Client: The target is the Lin1244/Lin1753-like N-terminal domain-containing protein from Prolixibacteraceae.

Target sequence: MEIKTPKDALLKNVIKVREITACYGANTVQTWLMAWLVVLANKLDLSITVSQAEETALYLIEELYMLNIAELTLFFTKLVKGDYGSFYNKFNLHTIIQGAKKYRKSRGLILRKLPTEMQRKLIN

Starting minibinder: NEKEFMKIGVYLLLDGAQMVLEEVEVTVNPNRKRTKKNALKYLLRKLKAALKALEDEDDKDDEIKKLIKEVKKMIKEVKKAIKELEEEEKAQ

Predicted structure:
Amino acid sequence: MEIKTPKDALLKNVIKVREITACYGANTVQTWLMAWLVVLANKLDLSITVSQAEETALYLIEELYMLNIAELTLFFTKLVKGDYGSFYNKFNLHTIIQGAKKYRKSRGLILRKLPTEMQRKLIN
Amino acid sequence: NEKEFMKIGVYLLLDGAQMVLEEVEVTVNPNRKRTKKNALKYLLRKLKAALKALEDEDDKDDEIKKLIKEVKKMIKEVKKAIKELEEEEKAQ
Repeated sequence: MEIKTPKDALLKNVIKVREITACYGANTVQTWLMAWLVVLANKLDLSITVSQAEETALYLIEELYMLNIAELTLFFTKLVKGDYGSFYNKFNLHTIIQGAKKYRKSRGLILRKLPTEMQRKLIN
Repeated sequence: NEKEFMKIGVYLLLDGAQMVLEEVEVTVNPNRKRTKKNALKYLLRKLKAALKALEDEDDKDDEIKKLIKEVKKMIKEVKKAIKELEEEEKAQ
């Protein structure tokens, strides 16, 4: 496995959600996140509608726009594995958003420990 | 670089479509089958829009030409999956 930790994903420094949405619009990232949410619900045997997945994707973009695509992929992998808690047979937008906030907090702590020059390269 | 961001958007769309297609193969719950069919219909609309955008590109490099081929292939696969799910619904 090439990317296992939030630090590794951050340092990959691939394109960010914000960069894609600024040029190609939020629609593409929203669609990709909707696909992830449908897959997540299926793997955890949860009921979700496409409308719920689209709405949840918009909240995720708002919370995680600073993440790059590798970070977002890792976030979903950790979410599926239960690193941010269990869903207990029910799709729960709040649980997903709380997981996103935990990922962002961990990311901030990692970023703060990096040399200032590297921080500038990775921000925005 | 709008052209490069367009290419990335298409790669993400193809990845999303592939993820949903792979999950269809193991679905038993009728509500999850209906959700997957609806997700595939949504993805089909986005794939068709992406194809139009790629075909409208004035300066098609080799990567654009490859993406057109990949999107057309994905459209076929998604249409087939939708049809199979609809036939399953009619049977029960």

Consultant: Every structure and binding outcome discussed here is a computational prediction, not a measurement.

Client: What do I8S and V20E do to the starting binder?

Consultant: Computed binding goes down sharply. In the binder's first helix, I8 rests against the target's I15 and I20, and V20 against its A35. The mutant cannot be placed reliably, plausibly because both hydrophobic contacts now have polar side chains.

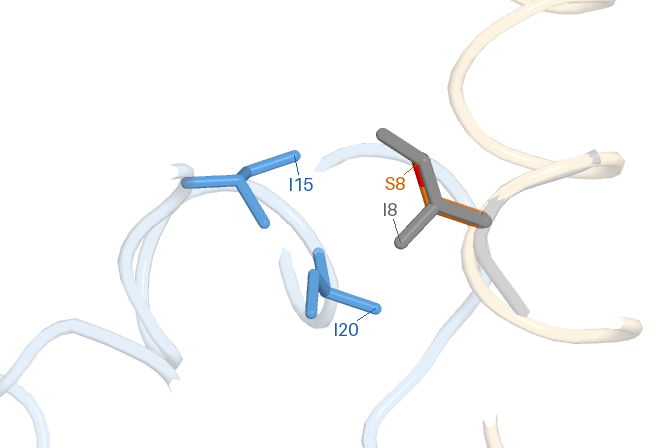
Binder I8S overlaid on the earlier pose near target I15 and I20, with the old side chain gray, the new one orange and target residues blue. Here and below, any dashes link polar atoms that lie close in one sampled model; the text counts only contacts that most of the models share.

Client: And L12E with V26T?

Consultant: The modelled interaction gets far weaker, and its geometry is uncertain. Binder L12 nestles among target T28, W32 and I69, while the loop residue V26 only grazes target N42. Burying a charge at position 12 seems the likelier problem.

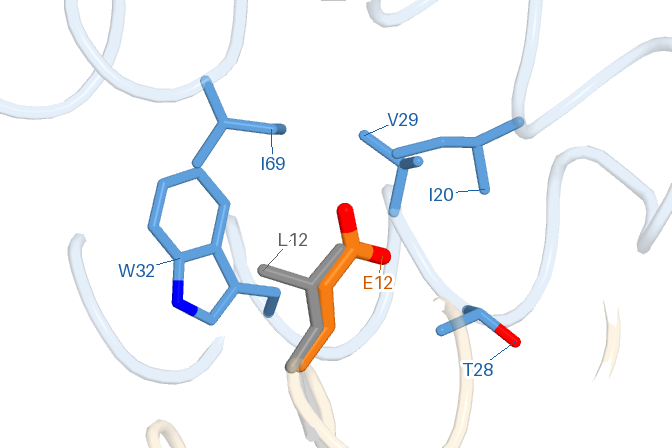
L12E overlaid on the earlier pose, near target T28, W32 and I69.

Client: How about F5R, D15M and M19F?

Consultant: This mutant is predicted to bind much more weakly, with no dependable arrangement. Binder F5 covers target I15, E19 and C23, D15 hydrogen-bonds to target W32, and M19 lies on target A35 and W36. Methionine cannot keep that bond well, and a rigid ring may fit poorly at position 19, but the effects are inseparable.

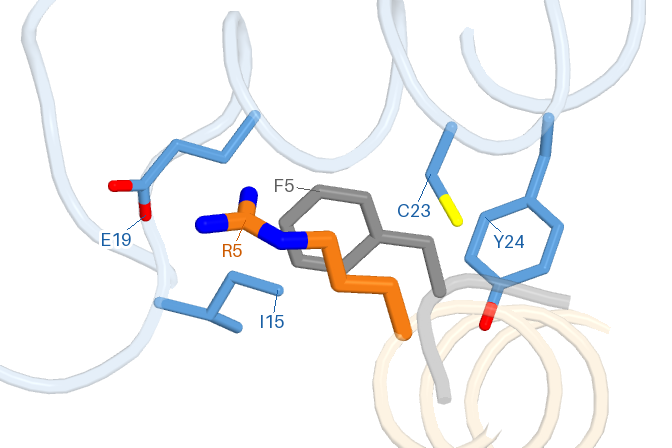
F5R beside target I15, E19 and C23.

Client: What about L12M, L13V and V20A?

Consultant: Computed binding drops steeply, leaving no trustworthy model of the complex. Binder L13 only brushes target T31, but L12 and V20 sit against target W32 and A35, respectively. All the replacements are nonpolar, which suggests that shape and size matter too.

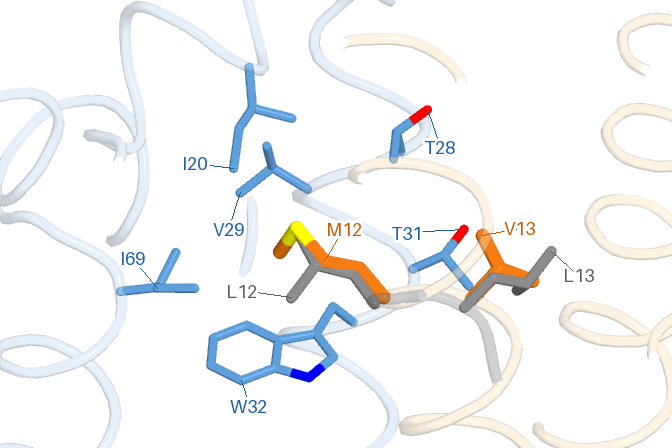
L12M and L13V near target T28, T31, W32 and I69.

Client: Suppose we take N1W, L12Y and A39W.

Consultant: The modelled interaction becomes much weaker, with no clear docking position. Binder N1 hardly reaches target C23, whereas A39, in the second helix, sits against target V38. Large rings there and in place of L12 may crowd the interface.

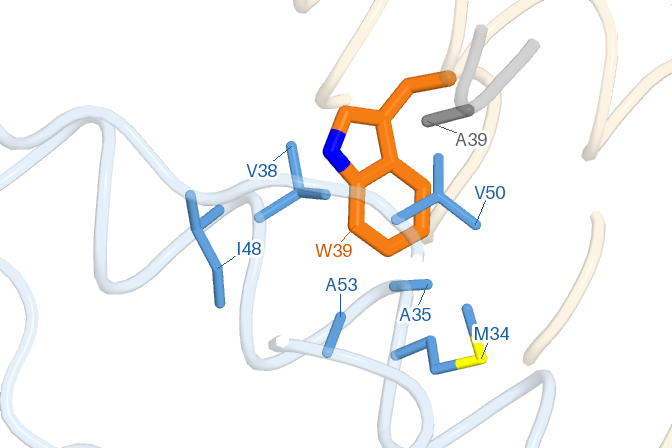
A39W near target M34, A35 and V38.

Client: What happens with L12W, R32K and A50P?

Consultant: Predicted binding is far weaker, and the placement is unreliable. Lysine could preserve binder R32's salt bridge to target D45. Likelier causes are tryptophan's bulk at position 12 or proline disrupting the second helix at A50, which just skims target Y24.

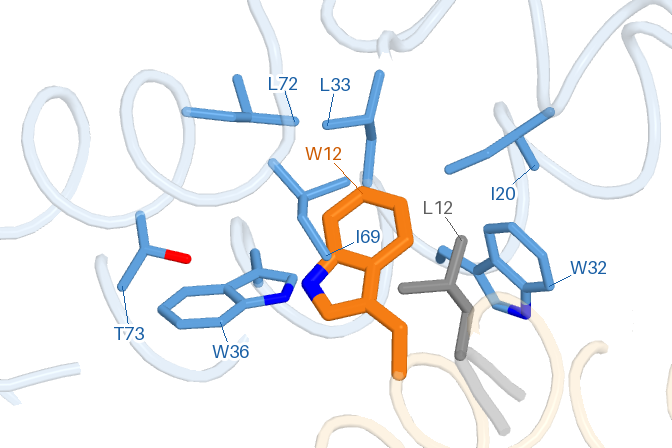
L12W near target I20, W32 and I69.

Client: And I8V with V20I?

Consultant: The modelled interaction gets stronger, making this the current lead. Binder V8 keeps the contacts with target I15 and I20, while binder I20 reaches target V38 as well as A35. Elsewhere, binder L13 gains target T28 and T35 gains target V38. Binder L43 shifts from target M34 to T31, and K36 loses its hydrogen bond to target N42. Better hydrophobic filling may explain the gain, though neither substitution is tested alone.

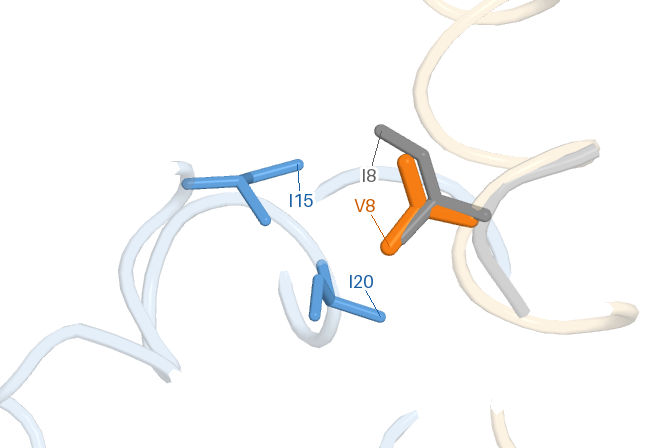
I8V against target I15 and I20.

Client: On that lead, what do F5S, E23Q and L43R do?

Consultant: Computed binding goes down a long way, and no convincing complex emerges. Binder F5 loses its ring, loop residue E23 loses its charge beside target V39 and N42, and L43 becomes charged where it meets target T31. Any of these could contribute.

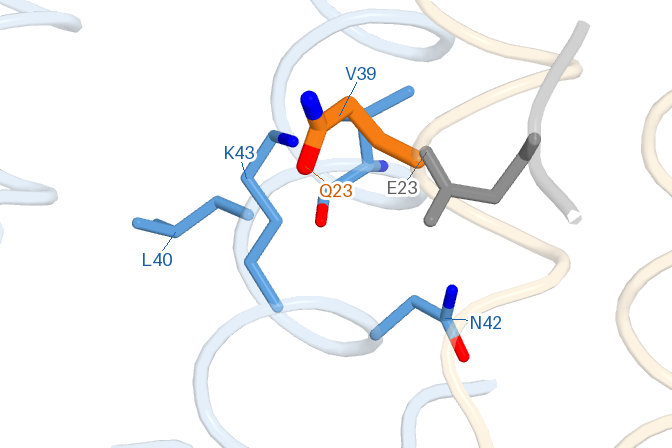
E23Q overlaid on the earlier pose, near target V39, N42 and K43.

Client: How do L12F, I20T and R32E fare?

Consultant: They are predicted to weaken binding greatly, leaving the pose in doubt. The binder gets a ring against target W32 and I69, a hydroxyl against target A35 and V38, and a negative charge where it had a salt bridge to target D45. Repulsion there is plausible.

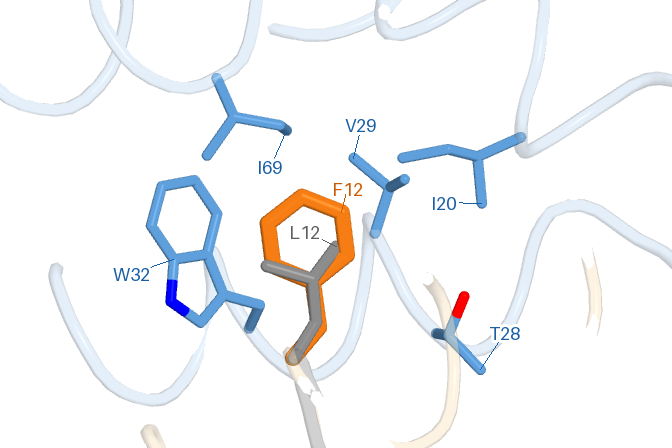
L12F overlaid on the earlier pose, near target W32 and I69.

Client: What of E2V, F5L and I20E?

Consultant: The modelled interaction is far weaker, without a reliable structure. Binder E2 and F5 both touch target C23, and their replacements are nonpolar. I suspect I20E more, since it puts a charge against target A35 and V38, as in the earlier mutant with V20E.

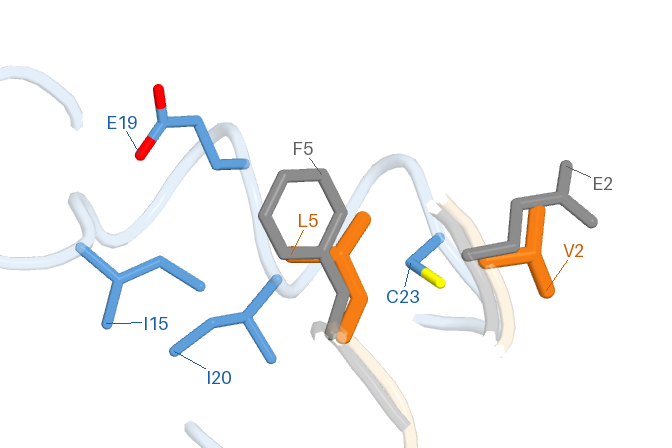
F5L and E2V overlaid on the earlier pose, near target I15, E19 and C23.

Client: And L12F with D15K and E23K?

Consultant: Computed binding falls sharply. Binder F12 keeps target W32 and I69 and adds target I20, but K15 loses the hydrogen bond to target W32, and K23 the one to target N42. Binder L13 leaves target T28 and T31, and M19 trades target A35 for V39. A new backbone hydrogen bond between binder E25 and target N42 apparently cannot compensate.

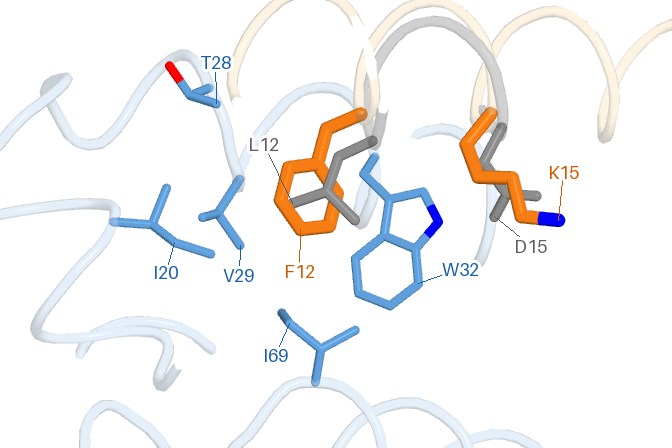
L12F and D15K near target I20, W32 and I69.

Client: What follows from L12P, D15I and R32E?

Consultant: This mutant is predicted to bind far more weakly, with no credible placement. Proline may distort the binder's first helix, isoleucine cannot hydrogen-bond to target W32, and glutamate could repel target D45.

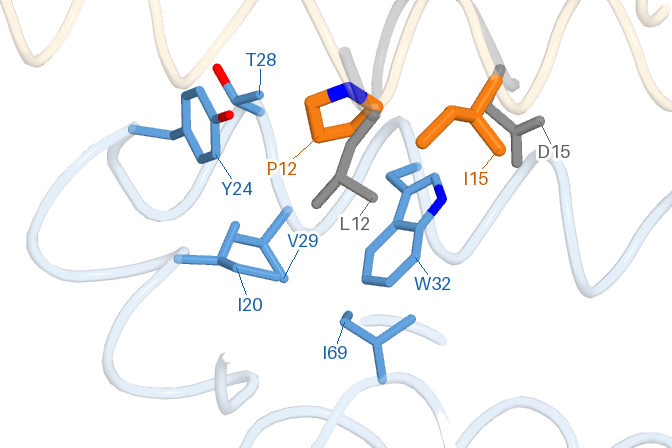
L12P and D15I near target T28, W32 and I69.

Client: How about L12A and V24F?

Consultant: The modelled interaction weakens greatly. Binder A12 still touches target W32 but no longer reaches I69. In the binder's loop, F24 goes beyond valine's slight contact with target N42 to lie against both N42 and V38. Binder L43 regains target M34, but L13, M19 and T35 lose target T28, A35 and V38, respectively. A gap at position 12, or displacement by the new ring, could be responsible.

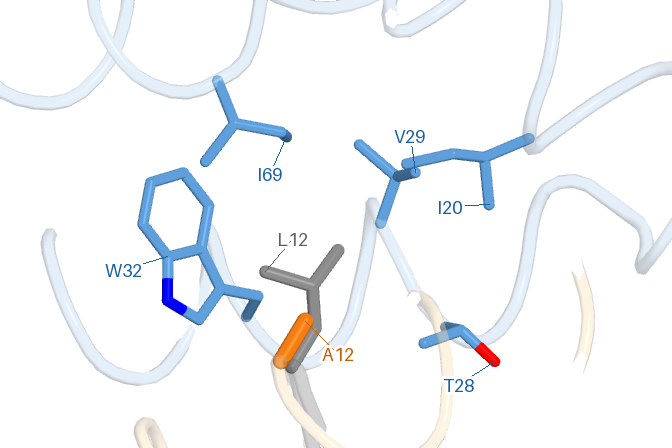
L12A near target W32 and I69.

Client: What do F5A, D15H and A53D give?

Consultant: Computed binding goes up, and this becomes the current lead. Binder D53 packs against and hydrogen-bonds to target Y24, where alanine had no lasting contact. Binder H15 retains the packing and hydrogen bond with target W32, and L12 adds target V29. Binder A5 keeps only target C23, so the old ring is evidently dispensable here. The Y24 bond is an appealing explanation, but no mutant isolates it.

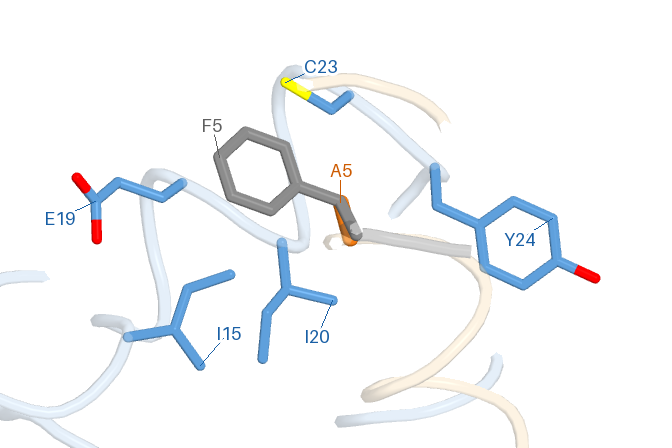
F5A near target I15, E19 and C23.

Client: From there, what about E2K and R32K?

Consultant: Predicted binding is essentially unchanged, so the current lead stays. Binder K2 touches target C23 as glutamate did. Binder K32 keeps the salt bridge to target D45 and the bond to L46's backbone, but loses arginine's bonds to target S47 and D45's backbone. Those seem expendable.

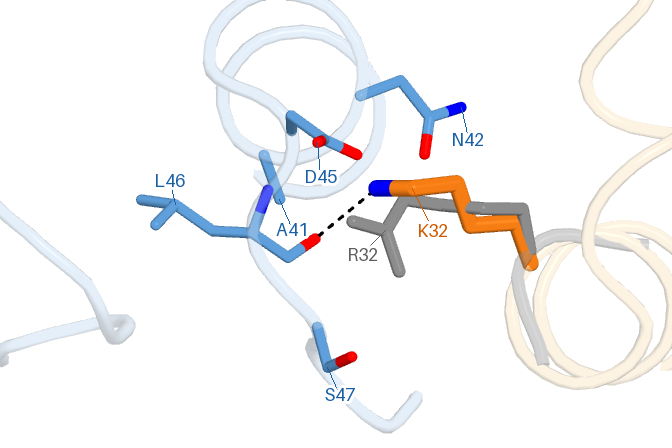
R32K near target D45, L46 and S47.

Client: And E2K, R32K and Y42K together?

Consultant: The modelled interaction holds about level. Binder Y42 lies across target T31, M34, V50 and E54, hydrogen-bonding to the last. Lysine keeps only E54, now through a salt bridge, while binder K2 and K32 merely graze the target. Binder H15 gains target W36, and L12 loses target V29. The contacts do not fully explain why so much loss is tolerated.

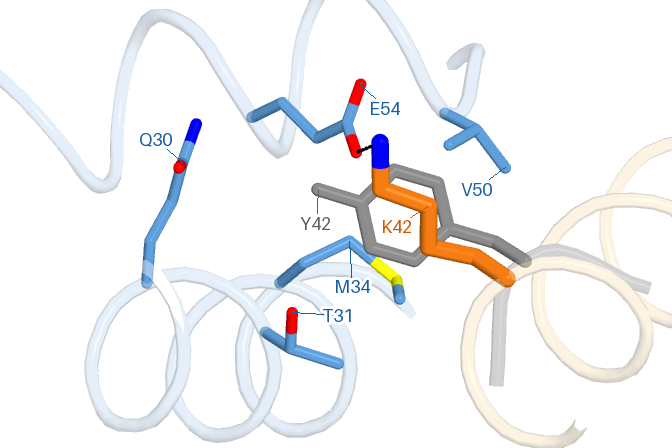
Y42K near target T31, M34, V50 and E54.

Client: What about R32K and Y42K without E2K?

Consultant: Computed binding stays about the same as the current lead's. Binder K32 forms a salt bridge with target D45, and K42 forms one with target E54 while touching V50. Binder V10 and H15 gain target Y24 and W36, respectively, and L12 loses target V29. Charge pairing may offset the missing tyrosine ring.

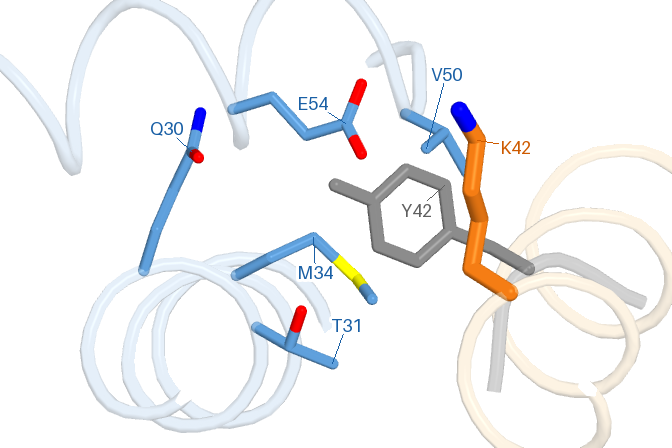
Y42K beside target V50 and E54.

Client: Which design comes out best?

Consultant: The one carrying F5A, I8V, D15H, V20I and A53D. It is predicted to bind much more tightly than the start, with a confidently modelled interface.

Its sequence is: NEKEAMKVGVYLLLHGAQMILEEVEVTVNPNRKRTKKNALKYLLRKLKAALKDLEDEDDKDDEIKKLIKEVKKMIKEVKKAIKELEEEEKAQ

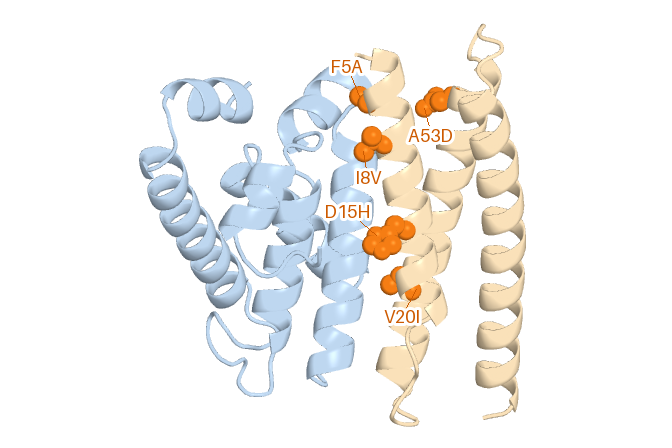
The final complex, with the target pale blue, the binder pale orange and side chains that differ from the start as orange spheres.

Client: What does this target want from a binder?

Consultant: The predictions favor a hydrophobic face on the binder's first helix: valine at 8 against target I15 and I20, leucine at 12 against target V29, W32 and I69, methionine at 19 against target A35 and W36, and isoleucine at 20 against target A35 and V38. Every mutant replacing L12 fares much worse, though all carry other substitutions. Position 15 seems to want a hydrogen-bond partner for target W32, such as histidine or aspartate, while position 5 can be small.

On the binder's second helix, they favor arginine or lysine at 32 facing target D45, tyrosine or lysine at 42 facing target E54, and aspartate at 53 for target Y24. With the caveat that substitutions come in groups, they argue against polar residues at binder positions 8 and 20, anything but leucine at 12, a negative charge at 32, bulk at 39 and proline within either helix.